# Substitutions in a minibinder against a Spirosoma DUF695 protein

The target was a DUF695 domain-containing protein from Spirosoma.

Target sequence: MNEPAYPLRSSPDRQTFAFLSVSPARIIAKQVLYDPIDEQVVNLALVDVMPDGRLADDVVSDNQDMPTVIATVVRTMFLFWDAYPEKLIYIQGRDTARTRFYRILISRELDRAQELFWIYGKRPDGQYERFVPDQLYTGFAFQLKSQSV

Starting binder sequence: DIFEELKEKSRKILEEPNISFDEFISKVAEIFFELADKIFEKGDKKKLREFAKEFNKYFDEILEIRKKQ

Predicted complex (target, then binder):
């Protein structure tokens, strides 16, 4: 894979990851959090810890390093799946603009990503379907292709 | 005491005024990951969040100092 990723640290249970987003302007500590929604589904959140202690719960980065941040998050997904290969990873934008942004990111990486995992879109009525570019979705789910042939 | 280790190690970086930006980043990363590893060994997610907050606050201040050089 040709994506540059930041170095990572993982909690022992592989449900929390930490890395540094680095540029000449800023050094920002970021975390990737995998929180159970139910027994088979976890929520993925990329968070910044604001200087005042609030969590910025989205994919946005202030360091203009979006490709590197995305590559880092994808690596945490595979590290998570190393421990929990059966679990589904879910993400949801906080608003329409963030959800559109996630759809665009998924569409850009779709061919390569689909070799490694299944991608689903959650329709406005709550039903999941296989991801289709240019469809309206309220969230996205990912499932590892871990089946041996 | 994680916060005291952060302050002590960060103070040593401030005592090296003529290191390159890359060397500065490397030392900062070593501090972050060393202390994050300690927090992860204890399994304390709340401590990690508090550590990241203090790290971001403290190194915002340090970066401003270095930019004035």
């Amino acid at each position: 894979m040709n994506e540059p990723a930041y170095p990572l640290r993982s909690s022992p249970d592989r449900q929390t990851f930490a890395f540094l987003s680095v540029s000449p302007a800023r050094i920002i500590a970021k975390q990737v959090l995998y929180d159970p929604i139910d027994e088979q589904v976890v929520n993925l959140a990329l968070v910044d810890v604001m200087p005042d202690g609030r969590l910025a719960d989205d994919v946005v980065s202030d360091n203009q390093d979006m490709p590197t941040v995305i590559a880092t998050v994808v690596r945490t997904m595979f590290l998570f799946w190393d421990a929990y290969p059966e679990k589904l990873i879910y993400i949801q934008g906080r608003d329409t603009a963030r959800t559109r942004f996630y759809r665009i990111l998924i569409s850009r990486e779709l061919d390569r990503a689909q070799e490694l995992f299944w991608i689903y879109g959650k329709r406005p009525d709550g039903q999941y379907e296989r991801f289709v570019p240019d469809q309206l979705y309220t969230g996205f789910a990912f499932q590892l292709k871990s089946q041996s042939v | 005491d994680i916060f005291e280790e952060l302050k002590e190690k960060s103070r040593k970086i401030l005592e090296e005024p003529n290191i390159s930006f890359d060397e500065f980043i490397s030392k900062v990363a070593e501090i972050f990951f060393e202390l994050a590893d300690k927090i992860f060994e204890k399994g304390d997610k709340k401590k990690l969040r508090e550590f990241a907050k203090e790290f971001n606050k403290y190194f915002d201040e340090i970066l401003e100092i270095r930019k004035k050089q």

All complexes were modelled, and every binding outcome is a prediction rather than a measurement.

## D37Q

Asp37, on binder helix 2, formed a salt bridge with target Arg9. With glutamine there, the mutant scored far below the starting design, which remained the incumbent. It could not be placed reliably on the target, suggesting that a neutral amide could not replace the charge pairing.

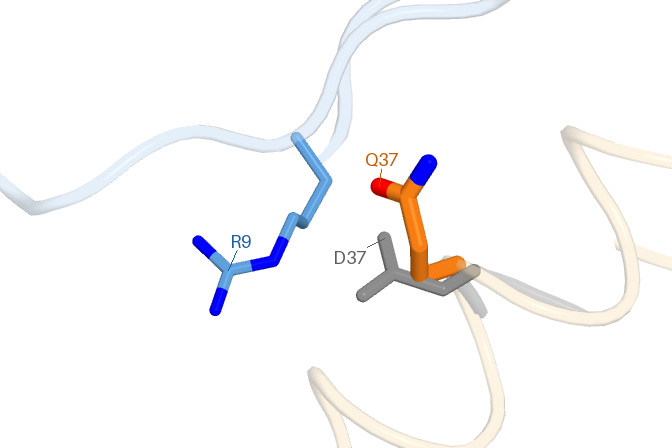
D37Q beside target Arg9, with the old side chain gray, the new one orange and the target's residues blue. The close-ups each come from a single predicted structure, whose polar contacts are dashed; the discussion ignores those that don't recur across predictions.

## F59A

Phe59, on binder helix 3, made no consistent target contact. Computed binding went up when it became alanine, and this mutant became the incumbent. Ala59 only grazed target Ile27, but binder Lys45 gained a salt bridge with target Asp35, and binder Arg49 reached target Val49. Removing the bulky ring may have let helix 3 settle better.

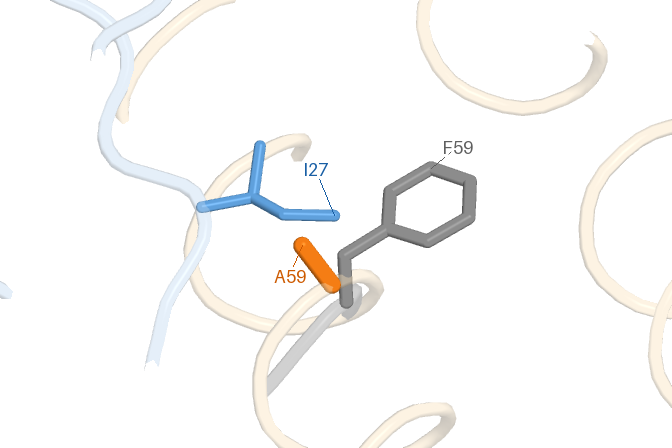
F59A with target Ile27.

## V28I

Binder Val28, in helix 2, rested against target Ile27. The isoleucine mutant scored level with the incumbent and was not kept. Despite its extra carbon, Ile28 merely brushed Ile27, so added bulk apparently offered little. Elsewhere, binder Lys57 reached target Pro51 and the Lys45 salt bridge disappeared.

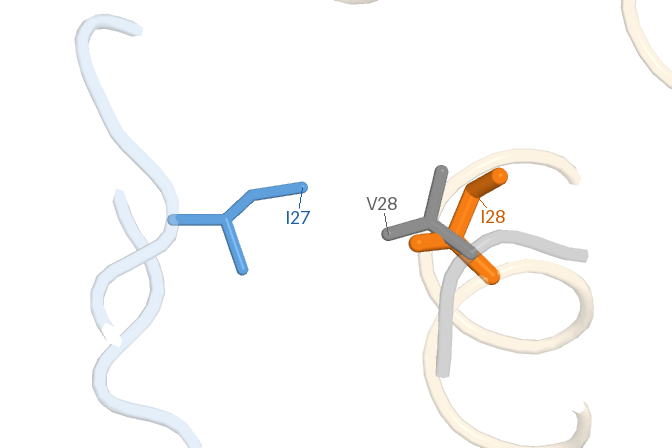
V28I with target Ile27.

## A29S/L48F

Binder Ala29 in helix 2 skimmed target Leu20, while Leu48 in helix 3 lay against target Gln31. Serine and phenylalanine at these positions left computed binding about unchanged, and neither was retained. Phe48 added target Ala18, a gain possibly offset by lost contacts with target Asp35 and Val49.

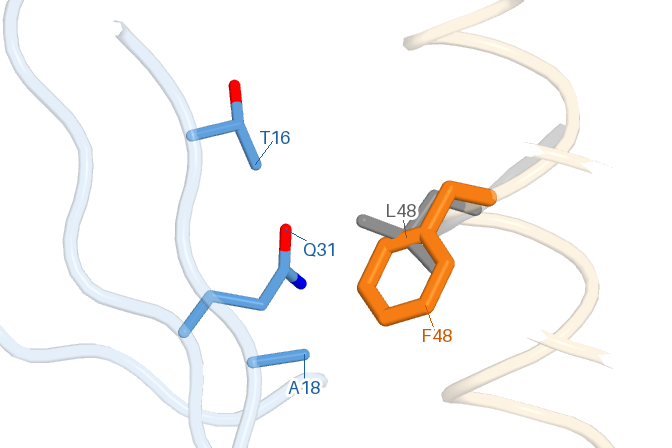
L48F with target Thr16, Ala18 and Gln31.

## A29G/F40Y

Binder Ala29 became glycine, and Phe40 became tyrosine. The original ring, on helix 2, nestled among target Arg9, Ser10, Ser11, Thr16 and Ala18. The mutant greatly underperformed the incumbent in silico and gave no dependable complex. Glycine may have loosened the helix, or the hydroxyl may have disturbed the ring's fit.

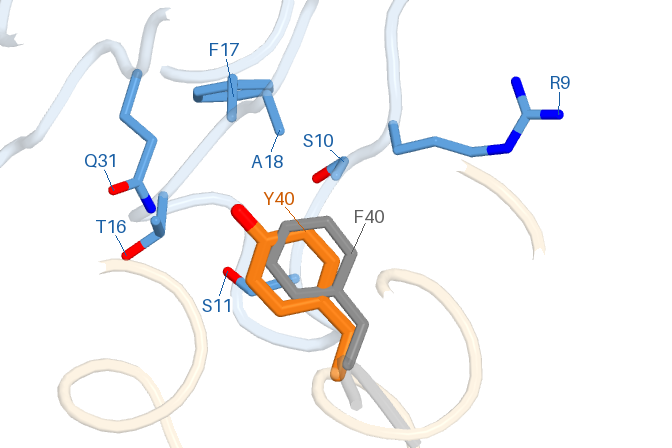
F40Y among target Arg9, Ser10, Ser11, Thr16, Phe17, Ala18 and Gln31.

## N56V

Asn56, on binder helix 3, hydrogen-bonded to the backbone of target Ala29 and Val49. Computed binding went down sharply with valine, and the incumbent stood. No trustworthy binding mode emerged. Valine's side chain cannot form hydrogen bonds, and in this background they were probably needed to hold helix 3 against the target's strands.

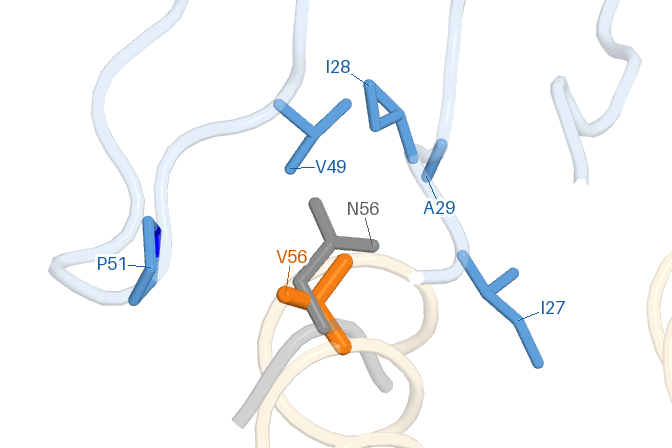
N56V with target Ile27, Ile28, Ala29, Val49 and Pro51.

## F40T/L48H

Threonine replaced binder Phe40 beside the target's Arg9–Ser11 loop, and histidine replaced binder Leu48 beside target Gln31. The pair scored far below the incumbent and was dropped. Its placement was uncertain. Exchanging two hydrophobic side chains for more polar ones likely cost packing, though their effects were not separated.

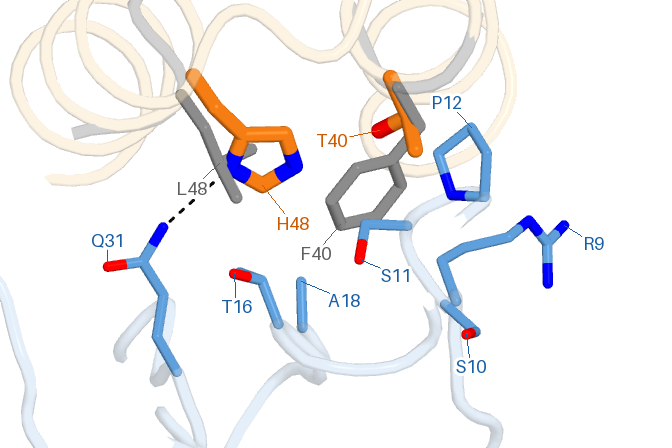
F40T/L48H with target Arg9 through Pro12, Thr16, Ala18 and Gln31.

## K45R

Lys45, on binder helix 3, paired with target Asp35. Arginine made no appreciable difference to computed binding, so lysine stayed. Arg45 kept the salt bridge, touched target Leu33, and hydrogen-bonded to target Thr16 and the backbone of Gln15 and Tyr34. The contacts did not explain why this richer network brought no benefit.

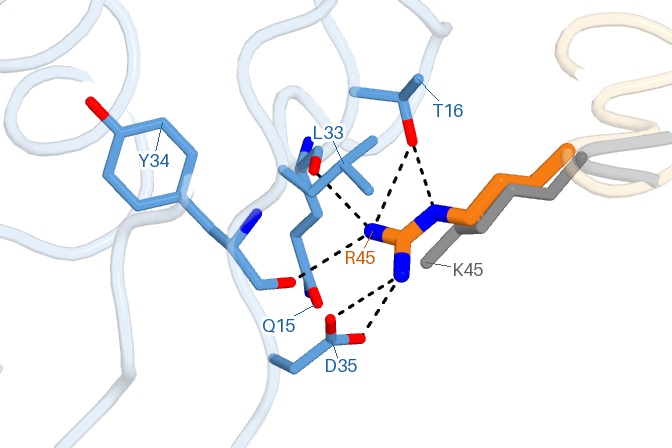
K45R with target Gln15, Thr16, Leu33, Tyr34 and Asp35.

## F40Y

Binder Phe40, lodged between the target's Arg9 loop and Thr16 strand, became tyrosine with no accompanying substitution. The mutant scored below the incumbent and was set aside. Tyr40 hydrogen-bonded to the backbone of target Thr16 and Ala18, but binder contacts with target Phe19, Asp35 and Val49 were lost. Accommodating the hydroxyl may have shifted the binder. The steeper fall with A29G/F40Y suggested that glycine had added its own cost.

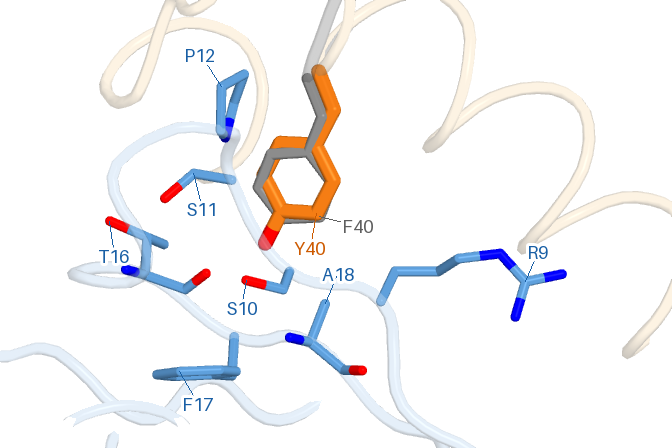
F40Y with target Arg9 through Pro12 and Thr16 through Ala18.

## F55Y/L63E

On binder helix 3, Phe55 contacted target Leu20, Ile27 and Ala29, while Leu63 lay against target Arg26 and Ile27. With tyrosine and glutamate in their places, computed binding went down steeply, and the incumbent was retained. The mutant had no well-defined position on the target. Both substitutions put polar groups near hydrophobic surface, and either could have been responsible.

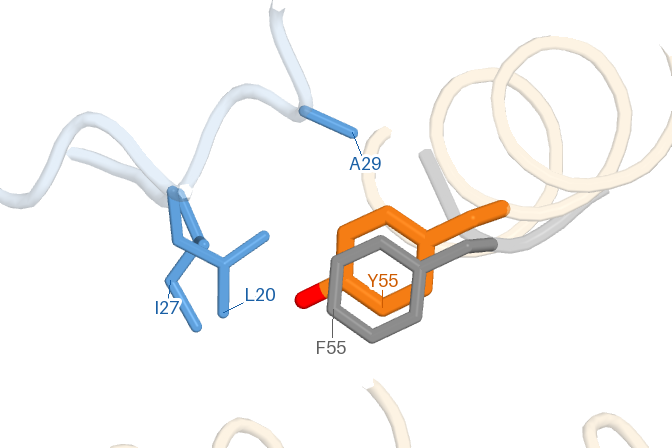
F55Y with target Leu20, Ile27 and Ala29.

## A29T/D60N

Threonine replaced binder Ala29, which grazed target Leu20, and asparagine replaced Asp60, a helix 3 residue salt-bridged to target Arg26. This mutant outperformed the incumbent in silico by a wide margin and succeeded it.

Asn60 gave up the salt bridge to lie against target Ile27 and hydrogen-bond to its backbone. Thr29 still scarcely reached Leu20. Elsewhere, binder Phe33 exchanged target Phe19 for Leu8, and binder Lys67 gained a hydrogen bond to the backbone of target Pro24. An amide suits an exposed strand backbone, making Asn60 a plausible contributor, but neither substitution was tested alone.

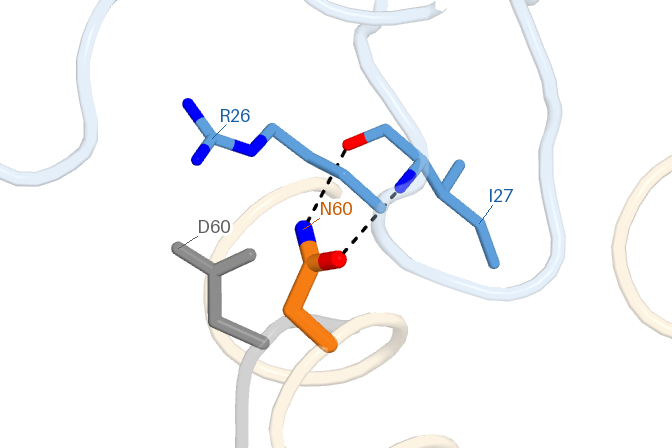
D60N with target Arg26 and Ile27.

## K45S/F55Y

Binder Lys45, the partner of target Asp35, became serine, while Phe55, against target Leu20, became tyrosine. The mutant underperformed in silico and was not carried forward. Ser45 made no lasting contact, and although Tyr55 stayed on Leu20, binder Phe24 and Ile25 both lost target Ile27. Earlier mutants had shed the salt bridge without a net penalty, which pointed tentatively to the hydroxyl.

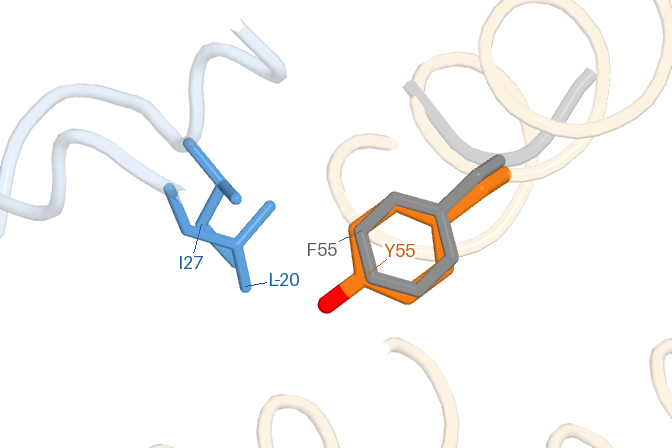
F55Y with target Leu20 and Ile27.

## K47L/N56V

In binder helix 3, leucine replaced Lys47, which had no regular target contact, and valine replaced Asn56, which bonded to the backbone of target Ala29 and Val49. Computed binding went up, making this the incumbent.

Leu47 stayed off the interface, while Val56 sat against target Ala29 and Pro51. Binder Ala52 gained target Val49, and binder Lys53 gained target Leu55. N56V alone had been very costly, so context mattered. Asn60 may now have supplied the backbone anchor, freeing position 56 for hydrophobic packing, although effects of binder Leu47 or Thr29 could not be excluded.

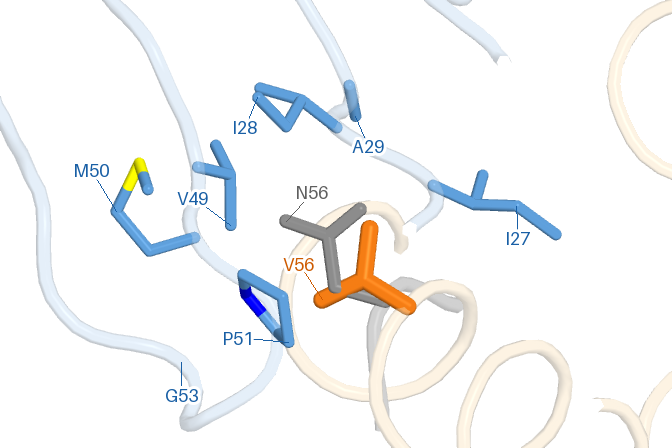
N56V with target Ile27 through Ala29, Val49 through Pro51, and Gly53.

## F32S/K53L

Phe32, on binder helix 2, covered target Ala18, Phe19, Leu20 and Ala29, and Lys53 on helix 3 touched target Val49 and Leu55. Changed to serine and leucine, they gave a mutant that scored far below the incumbent and was rejected. Ser32 only brushed Leu20. Leu53 met target Val49, Met50 and Pro51, while binder Val56 and Asn60 lost Pro51. Both the missing ring and competition for the proline may have contributed.

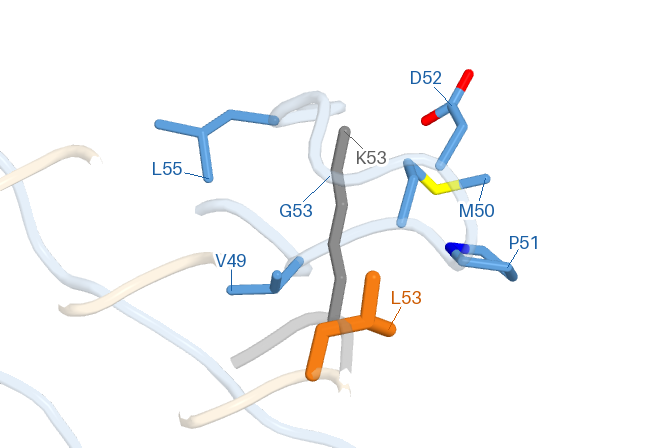
K53L with target Val49 through Gly53 and Leu55.

## R49F/V56Y

On binder helix 3, Arg49, against target Leu55, became phenylalanine, and Val56, against target Ala29 and Pro51, became tyrosine. Computed binding went down, and the incumbent remained. Phe49 added target Val49 and Gly53, and Tyr56 traded Ala29 for target Ile28. However, binder Lys53 lost both its partners and Asn60 lost Pro51, suggesting that one or both rings displaced useful neighbours.

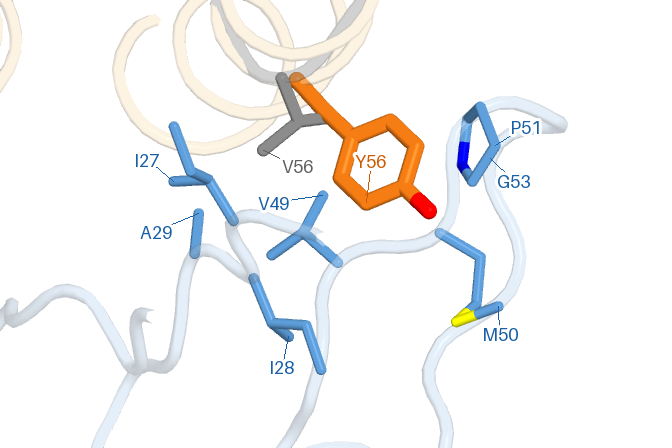
V56Y with target Ile27 through Ala29, Val49 through Pro51, and Gly53.

## E64T

Glu64, late in binder helix 3, lightly touched target Ala25. The threonine mutant roughly matched the incumbent in silico and was not adopted. Thr64 had no stable contact, and binder Lys67 ceased packing against Ala25, so this peripheral packing seemed to matter little.

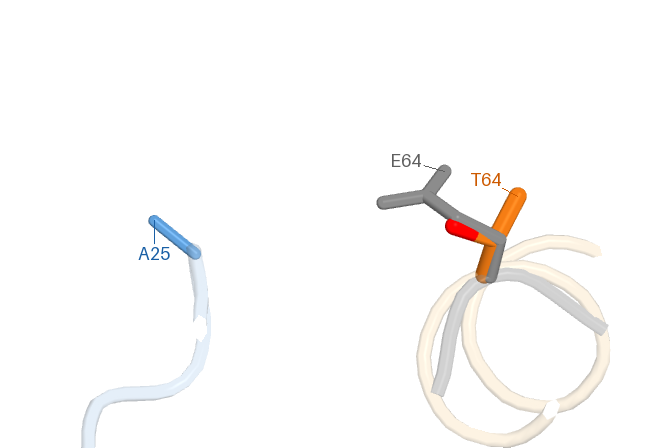
E64T with target Ala25.

## R49E/A59N

Glutamate replaced binder Arg49 beside target Leu55, and asparagine replaced binder Ala59 at the fringe of target Ile27. Computed binding held steady, leaving the incumbent in place. Both contacts persisted, suggesting that position 49 relied more on its side-chain carbons than on its charge.

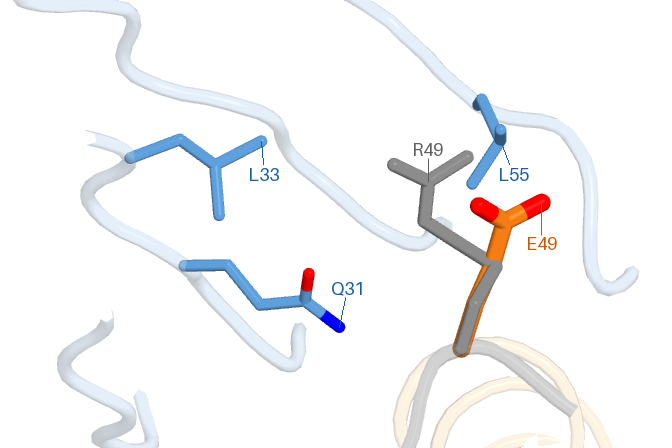
R49E with target Gln31, Leu33 and Leu55.

## E54I

Glu54, on binder helix 3, had no persistent target partner. With isoleucine, the mutant scored about the same as the incumbent and was not kept. Ile54 also stayed clear of the target, which probably explained the tolerance.

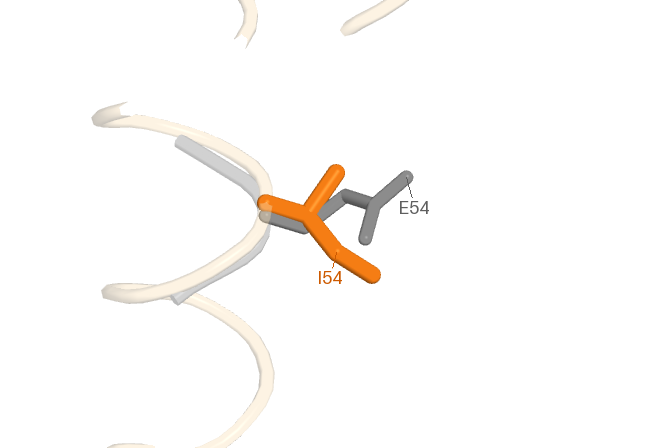
E54I, with no target residue close enough to be drawn.

## A29T/K47L/N56V/F59A/D60N

The best design overall carried these five substitutions. It scored far above the starting design, and its interface was predicted with confidence.

Final binder sequence: DIFEELKEKSRKILEEPNISFDEFISKVTEIFFELADKIFEKGDKKLLREFAKEFVKYANEILEIRKKQ

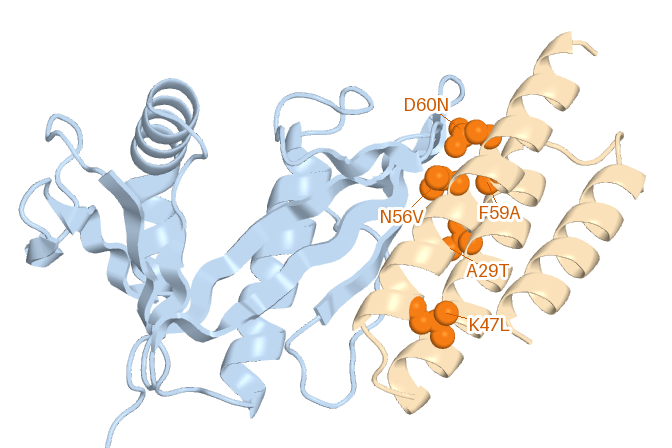
The final complex, with the target pale blue, the binder pale orange and side chains that differ from the start as orange spheres.

## What the predictions favored

On binder helix 2, the predictions favored aspartate at 37 to pair with target Arg9, and phenylalanine at 40 beside the same loop. Phenylalanine at 32 covered the target strand around Leu20, although it was only replaced as part of a pair. Binder Phe21, Phe24, Ile25 and Phe33 supplied further hydrophobic contacts but were never varied.

On helix 3, they favored an amide bonded to the target's strand backbone. The best arrangement combined asparagine at 60, on target Ile27, with a compact valine at 56, between target Ala29 and Pro51. Position 59 did better with alanine than phenylalanine. Hydrophobic Leu48, Phe55 and Leu63 were retained in the binder, along with Lys53 against target Val49 and Leu55, and Lys67 on the backbone of target Pro24 and Ala25.

The predictions disfavored neutralizing binder Asp37, adding a hydroxyl to Phe40, and removing the amide at 56 without one at 60. Paired substitutions also cautioned against glycine at 29, small polar residues at 32 or 40, tyrosine at 55, and bulky hydrophobic residues crowding target Val49 and Pro51. Additional contacts alone did not reliably raise computed binding, particularly when they came at the expense of existing ones.